Target, large ribosomal subunit protein uL23 from the PVC group: MKKDPYKVIENIVLTEKVVRMSERENKYVFRVHPRANKHDIKRAVEEIFGVTVLAVNTMRRKGKPKRERMINYGRTAAWKRAIVTLKEGEKIEIA

Starting antibody Fv: VH: EVKLEESGGGLVQPGGSMKLSCVASGFDSGISAINWVRQSPEKGLDWVAEIIFSEDIEVTHYAESVKGRFTISRDDSKNSVYLQMNNLRPEDTGIYYCTPHPSYFEYWGQGTLVTVSA VL: DVVMTQTPLSLPVSLGDQASISCRSSQSLVYSDGYTYLHWFLQKPGQSPKLLIYKVSNRASGVPERFSGSGSGTDFTLKISRVEAEDLGVYFCSQRYRNSWTFGGGTKLEIK

Predicted starting complex, target first:
Amino acid sequence: MKKDPYKVIENIVLTEKVVRMSERENKYVFRVHPRANKHDIKRAVEEIFGVTVLAVNTMRRKGKPKRERMINYGRTAAWKRAIVTLKEGEKIEIA
Amino acid sequence: EVKLEESGGGLVQPGGSMKLSCVASGFDSGISAINWVRQSPEKGLDWVAEIIFSEDIEVTHYAESVKGRFTISRDDSKNSVYLQMNNLRPEDTGIYYCTPHPSYFEYWGQGTLVTVSA
Amino acid sequence: DVVMTQTPLSLPVSLGDQASISCRSSQSLVYSDGYTYLHWFLQKPGQSPKLLIYKVSNRASGVPERFSGSGSGTDFTLKISRVEAEDLGVYFCSQRYRNSWTFGGGTKLEIK
Repeated sequence: MKKDPYKVIENIVLTEKVVRMSERENKYVFRVHPRANKHDIKRAVEEIFGVTVLAVNTMRRKGKPKRERMINYGRTAAWKRAIVTLKEGEKIEIA
Repeated sequence: EVKLEESGGGLVQPGGSMKLSCVASGFDSGISAINWVRQSPEKGLDWVAEIIFSEDIEVTHYAESVKGRFTISRDDSKNSVYLQMNNLRPEDTGIYYCTPHPSYFEYWGQGTLVTVSA
Repeated sequence: DVVMTQTPLSLPVSLGDQASISCRSSQSLVYSDGYTYLHWFLQKPGQSPKLLIYKVSNRASGVPERFSGSGSGTDFTLKISRVEAEDLGVYFCSQRYRNSWTFGGGTKLEIK
């Protein structure tokens, strides 16, 4: 798997629950490459955003079912979610 | 294939303002970055600013020498990144390049000349 | 900030010579991820800089095998085994870690 930070971090997750975690616990949730390990993710977040990562927790997410007229045509690609905890006083300002 | 083209340079008096543009295309989906780097005979290559972006992310960083005077921004609809330069000083003179994120330094634009002179 | 110091500032050579350019950083470039983000660029006359070597020793696409990079810690070297006319120009080293991107002062490779 390539170790390019910009290929490890695919995007941020911005659900209501995630926004609360960012505001209260300095935790951020990212969609990451399925084969990225915790070290890859820590390095990528630190390199891209210029922050200090204290912890990374990951979970694998299977893709969503694809549907048309209530017929299941398989699933979207699998992905991995990473919850990243930053050093106190540091944050990622999301637009 | 990533393509970058700078424009907007020219002659400006000290204290003046100028806006540079970088038209950038060919980025993969996901997170991308554009940097401005300038070059002068006296200072060599000097990093200026970075914008990191995706559909949901926009994060900016600035060299200390330009904080408060320069603003980097993006217009996704035009595939463009801008550098708004205010309160220009003679030491800001140089050729300004835009370039993608550091992992892919091979894609530099051709540069646009900014001259700050009385 | 990480200061990058290049020597020599000017390197006159004859075609076919071996050339060696040094880059020294003000602090170690060994980071916890095990990578060293030391890169080399060539700027030919009238052109923008072009990546030559990334992460110390990896040649960019299309770069001839006569170019090699080496080093660790604070001391890094770019070598050209047989200089050709197309190699003339100014060579820069740089380092990039997080939001710190700094460049050496350059080494001009020119004909004697």

Binder residues are marked HC (heavy chain) or LC (light chain) and numbered sequentially along each chain; unmarked residues are the target's. All structures and binding effects were predicted from modelled interfaces, not measured.

The site combined hydrophobic and charged surfaces. At the start, the heavy chain covered Y6, I9, I12, L14, I48 and F49, while the first light-chain loop met the helix carrying R43 and E47.

The first variant combined E to D at HC position 58, Y to N at LC position 35 and N to R at LC position 99. Its predicted binding was better than the starting design's, making it the current lead. HC E58 had only grazed E93 and A95, whereas the shorter aspartate formed a backbone-to-backbone hydrogen bond with A95. LC N35 gave up the tyrosine's contacts with K3 and R43, LC R99 brushed G50, and HC E55 gained a salt bridge to R31. No single replacement could be credited.

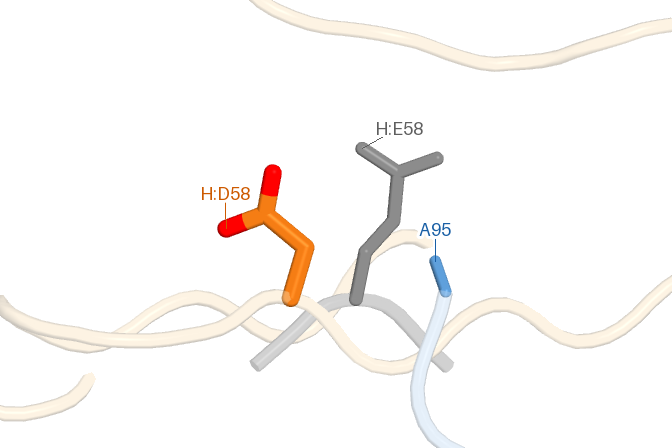
E to D at HC position 58 beside A95, with the old side chain gray, the new one orange and target residues blue. Dashes in these pictures mark polar contacts in a single prediction; the discussion ignores those that don't recur across predictions.

The variant bearing R to H at LC position 98 was predicted to stick far worse than the current lead. The arginine had rested against G50 and hydrogen-bonded to T52; with histidine, the binder could not be placed reliably. The shorter, mostly neutral ring probably lacked the necessary reach or charge.

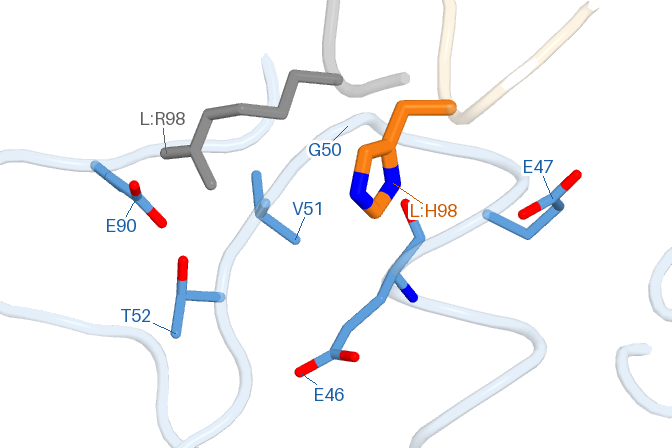
R to H at LC position 98, with G50, T52 and E90.

Y to F at LC position 54 with R to S at LC position 98 rendered the modelled binder far less sticky. LC Y54 had made no consistent contact, and the variant's binding geometry was uncertain. Losing the arginine at G50 and T52 was again the likelier cause.

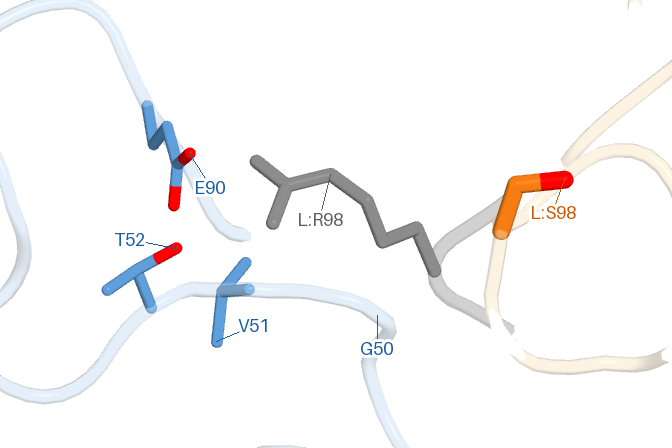
R to S at LC position 98, laid onto the earlier design's pose near G50, T52 and E90.

With S to N at HC position 54, P to V at HC position 102 and S to T at HC position 103, interaction was predicted to be disfavoured relative to the current lead. HC S54 and HC S103 had hydrogen-bonded to N11 and D4 respectively, and HC P102 had leaned on Y6. No dependable complex emerged, so the cause remained unresolved.

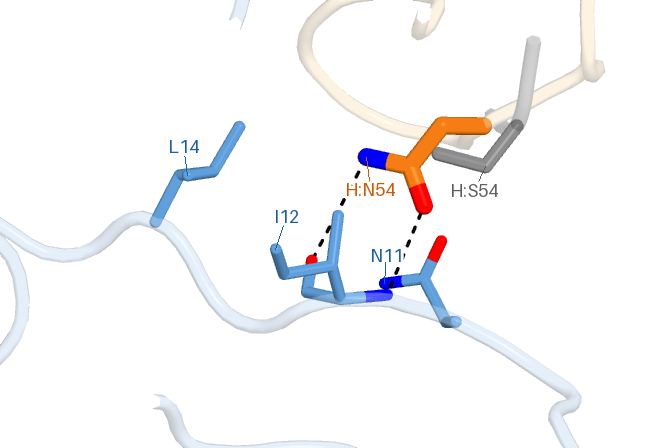
S to N at HC position 54, with N11, I12 and L14.

Predicted binding after D to N at HC position 56 was better than the current lead's, and the replacement was kept. The aspartate had hydrogen-bonded to N11, while the neutral asparagine held no lasting contact. HC V59 gained packing against I94, but the salt bridge from HC E55 to R31 disappeared. These contacts did not readily explain the gain.

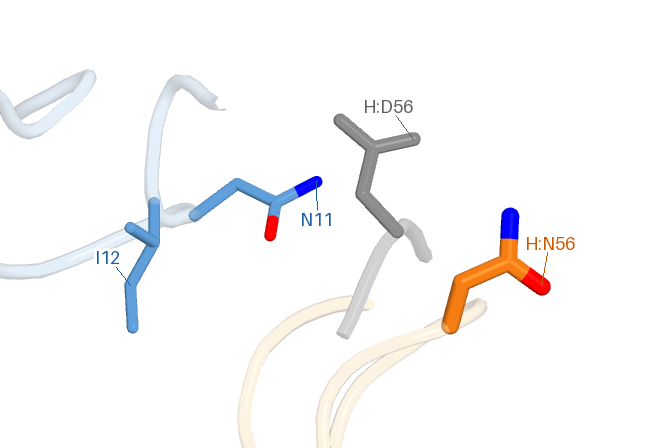
D to N at HC position 56, with N11 and I12.

The variant carrying P to S at HC position 102 was expected to stick about as well as the current lead and was not adopted. Proline had by now only skimmed Y6, so serine's lack of contact apparently cost little.

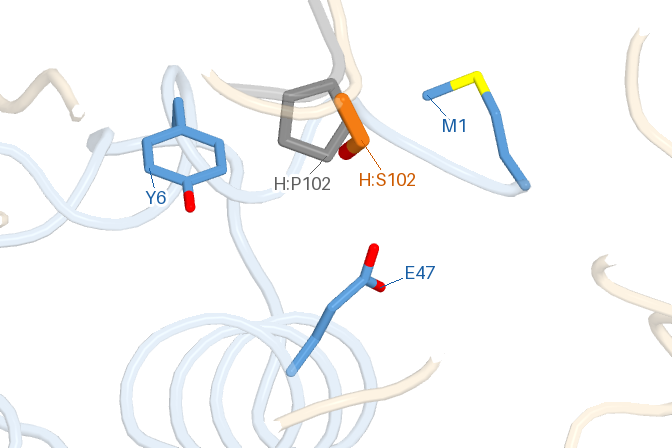
P to S at HC position 102, with M1, Y6 and E47.

Together, D to G at HC position 28, I to T at HC position 52 and P to N at HC position 102 made the binder far less sticky in the prediction. HC D28 had formed a salt bridge with K7, HC I52 had lain against I48 and F49, and HC P102 had grazed Y6. The variant had no trustworthy placement. Removing the charge or putting a polar group against the hydrophobic patch could each have hurt.

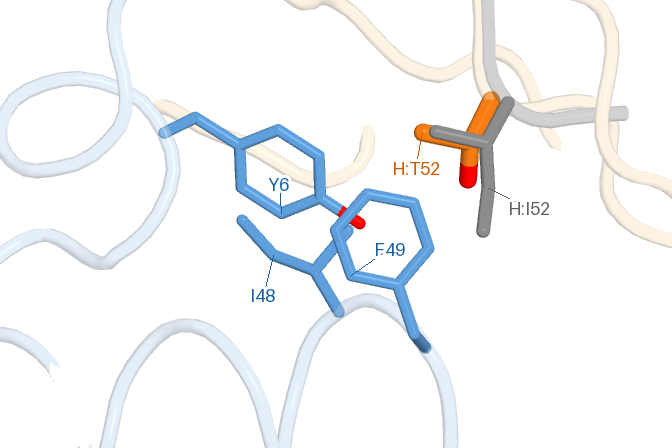
I to T at HC position 52, with Y6, I48 and F49.

With D to M at HC position 58, the computed interaction was less favourable than the current lead's. The backbone hydrogen bond to A95 gave way to glancing contact with E93 and A95. Nearby, HC I57 traded L14 for F49, HC I52 lost F49, and HC V59 lost I92. Methionine resembled the original glutamate, suggesting that a long side chain here kept the backbones from pairing.

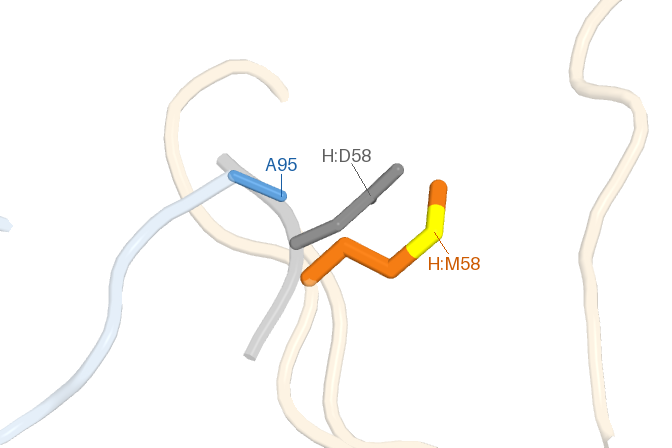
D to M at HC position 58, beside A95.

Modelled binding after S to R at HC position 32 was on par with that of the current lead, which stayed. Both residues merely brushed Y6, and HC V59 lost contact with I94. The added charge found no partner.

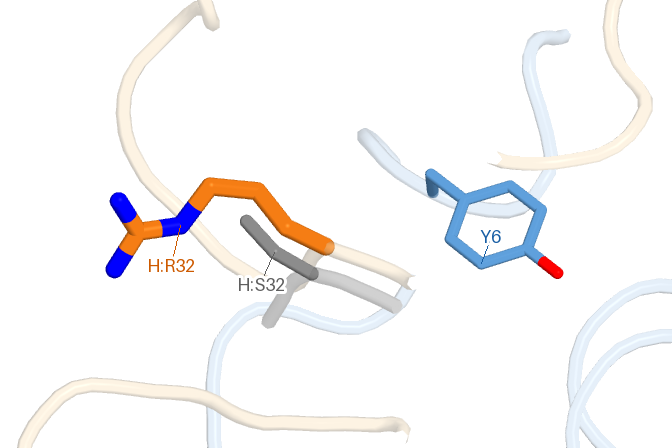
S to R at HC position 32, beside Y6.

The binder bearing I to Y at HC position 31 was predicted to hold the target far worse than the current lead. Isoleucine had nestled among Y6, I9 and E10, whereas the tyrosine variant could not be positioned with confidence. The ring was probably too bulky for that spot.

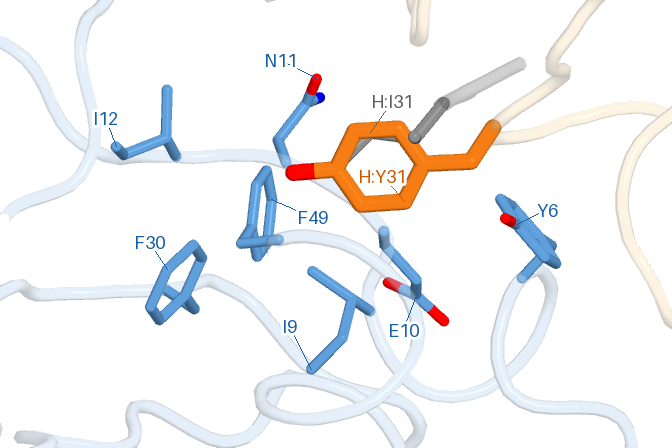
I to Y at HC position 31, with Y6, I9, E10 and N11.

Y to L at LC position 37 rendered the modelled binder far stickier, and this variant became the current lead. Tyrosine had scarcely met E47, but leucine settled against it. LC N35 now contacted R43 and hydrogen-bonded to E47, and LC K55 formed a salt bridge with E47, although LC R98 left G50. The smaller side chain plausibly let its polar neighbours approach the charged helix.

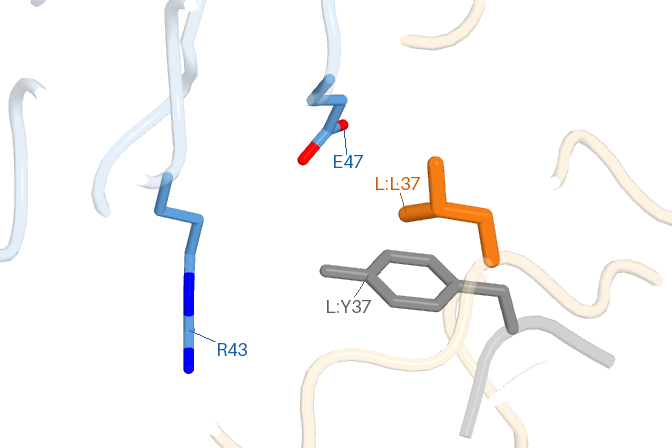
Y to L at LC position 37, with R43 and E47.

Under P to G at HC position 102, predicted interaction was essentially unaffected, and the current lead stood. Glycine touched Y6 as lightly as proline had, and added contact between LC Y31 and E46 brought no evident benefit.

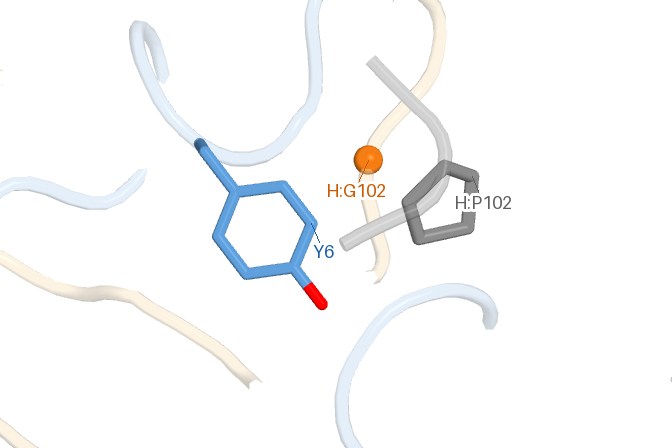
P to G at HC position 102, beside Y6.

After I to W at HC position 57 and P to Q at HC position 102, computed binding surpassed the current lead's, and both were carried forward. Tryptophan kept isoleucine's contacts with I12, L14 and I94, reached F49 and hydrogen-bonded to N11, as suits a broad ring with a donor nitrogen. Glutamine lay more fully against Y6. HC H101 and HC Y104 gained hydrogen bonds to Y6 and E47 respectively, while those from HC I31 to E10 and HC S54 to N11 were lost. Neither replacement was tested alone.

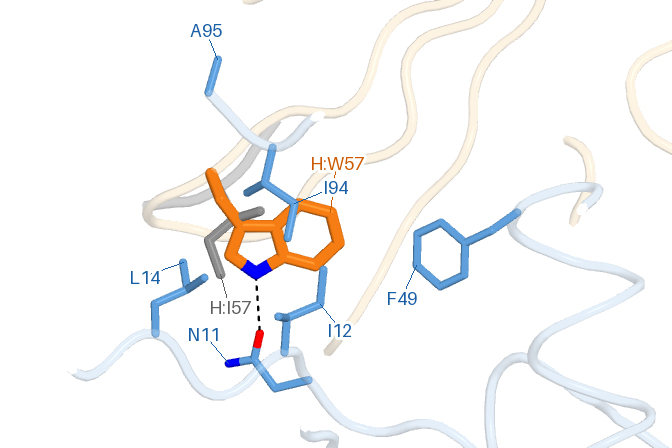
I to W at HC position 57, with N11, I12, L14, F49 and I94.

The variant with E to D at HC position 50 and D to S at HC position 58 was expected to stick about as well as the current lead and was set aside. HC D50 lost only a faint contact with I48. HC S58 preserved the backbone bond to A95, suggesting that shortness mattered more there than charge.

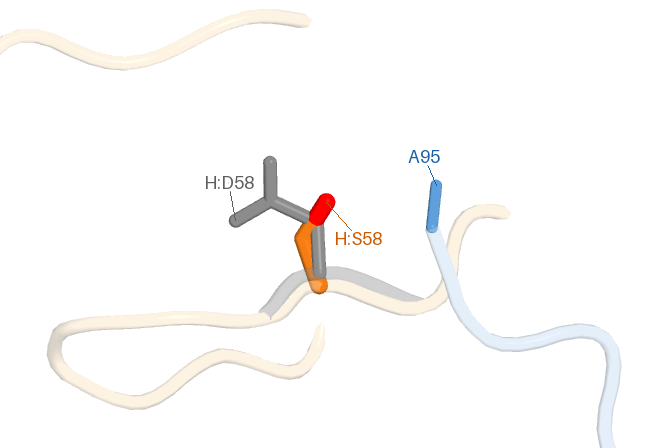
D to S at HC position 58, beside A95.

V to T at HC position 59, N to S at LC position 35 and R to N at LC position 98 left the binder far less sticky in the model. HC T59 exchanged hydrophobic contact with I92 and I94 for a hydrogen bond to the E93 backbone. LC S35 bonded to R43 instead of E47. LC N98 only grazed G50, lacking arginine's hydrogen bond to T52 and salt bridge with E90. That echoed the earlier losses of this arginine, though all three replacements could have contributed.

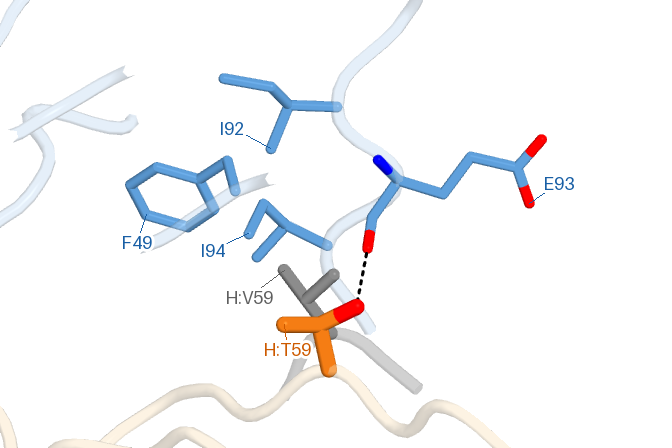
V to T at HC position 59, with F49, I92, E93 and I94.

With D to E at HC position 28, I to Y at HC position 31 and R to F at LC position 99, interaction was predicted to be strongly disfavoured against the current lead. HC E28 lost the K7 salt bridge despite keeping its charge. HC Y31 retained Y6 but not I9, E10 or N11. LC F99 still met G50 but could not replace arginine's hydrogen bonds to the F49 and K91 backbones. Only the tyrosine had been shown to be unfavourable alone.

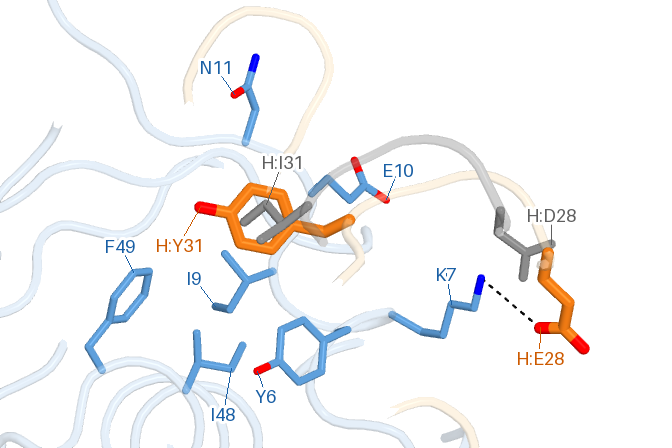
I to Y at HC position 31 and D to E at HC position 28, with Y6, K7, I9, E10 and N11.

The best design overall carried HC N56, HC W57, HC D58, HC Q102, LC N35, LC L37 and LC R99. Its interface was confidently modelled, and its predicted binding was far better than the starting design's.

Final sequence: VH: EVKLEESGGGLVQPGGSMKLSCVASGFDSGISAINWVRQSPEKGLDWVAEIIFSENWDVTHYAESVKGRFTISRDDSKNSVYLQMNNLRPEDTGIYYCTPHQSYFEYWGQGTLVTVSA VL: DVVMTQTPLSLPVSLGDQASISCRSSQSLVYSDGNTLLHWFLQKPGQSPKLLIYKVSNRASGVPERFSGSGSGTDFTLKISRVEAEDLGVYFCSQRYRRSWTFGGGTKLEIK

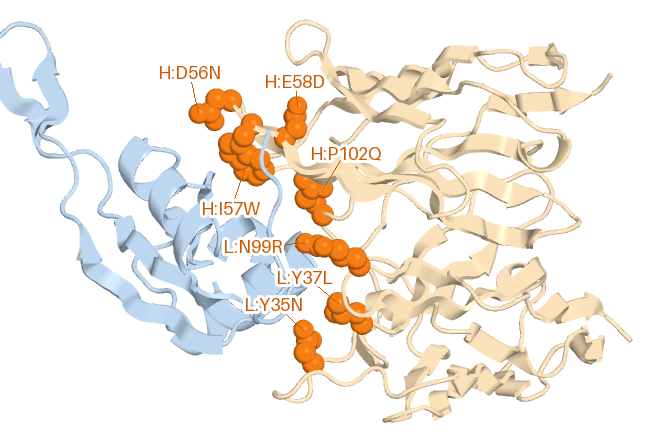
The final complex, with the target pale blue, the binder pale orange and side chains that differ from the start as orange spheres.

The predictions favoured hydrophobic heavy-chain residues sized to the surface: HC I31 against Y6 and I9, HC I52 against I48 and F49, HC W57 across I12, L14, F49 and I94, and HC V59 against I92 and I94. Support for the last three came from combined replacements. They also favoured neutral HC N56 and a short residue at HC position 58, pairing its backbone with A95, while HC position 102 tolerated several side chains.

On the polar surface, they favoured LC L37 with LC N35 and LC K55 around E47, and LC R98 reaching T52 and E90. The best model also paired LC R99 with the target backbone and HC D28 with K7. The clearest things to avoid were tyrosine at HC position 31 or LC position 37, a long side chain at HC position 58, and shorter substitutes for LC R98.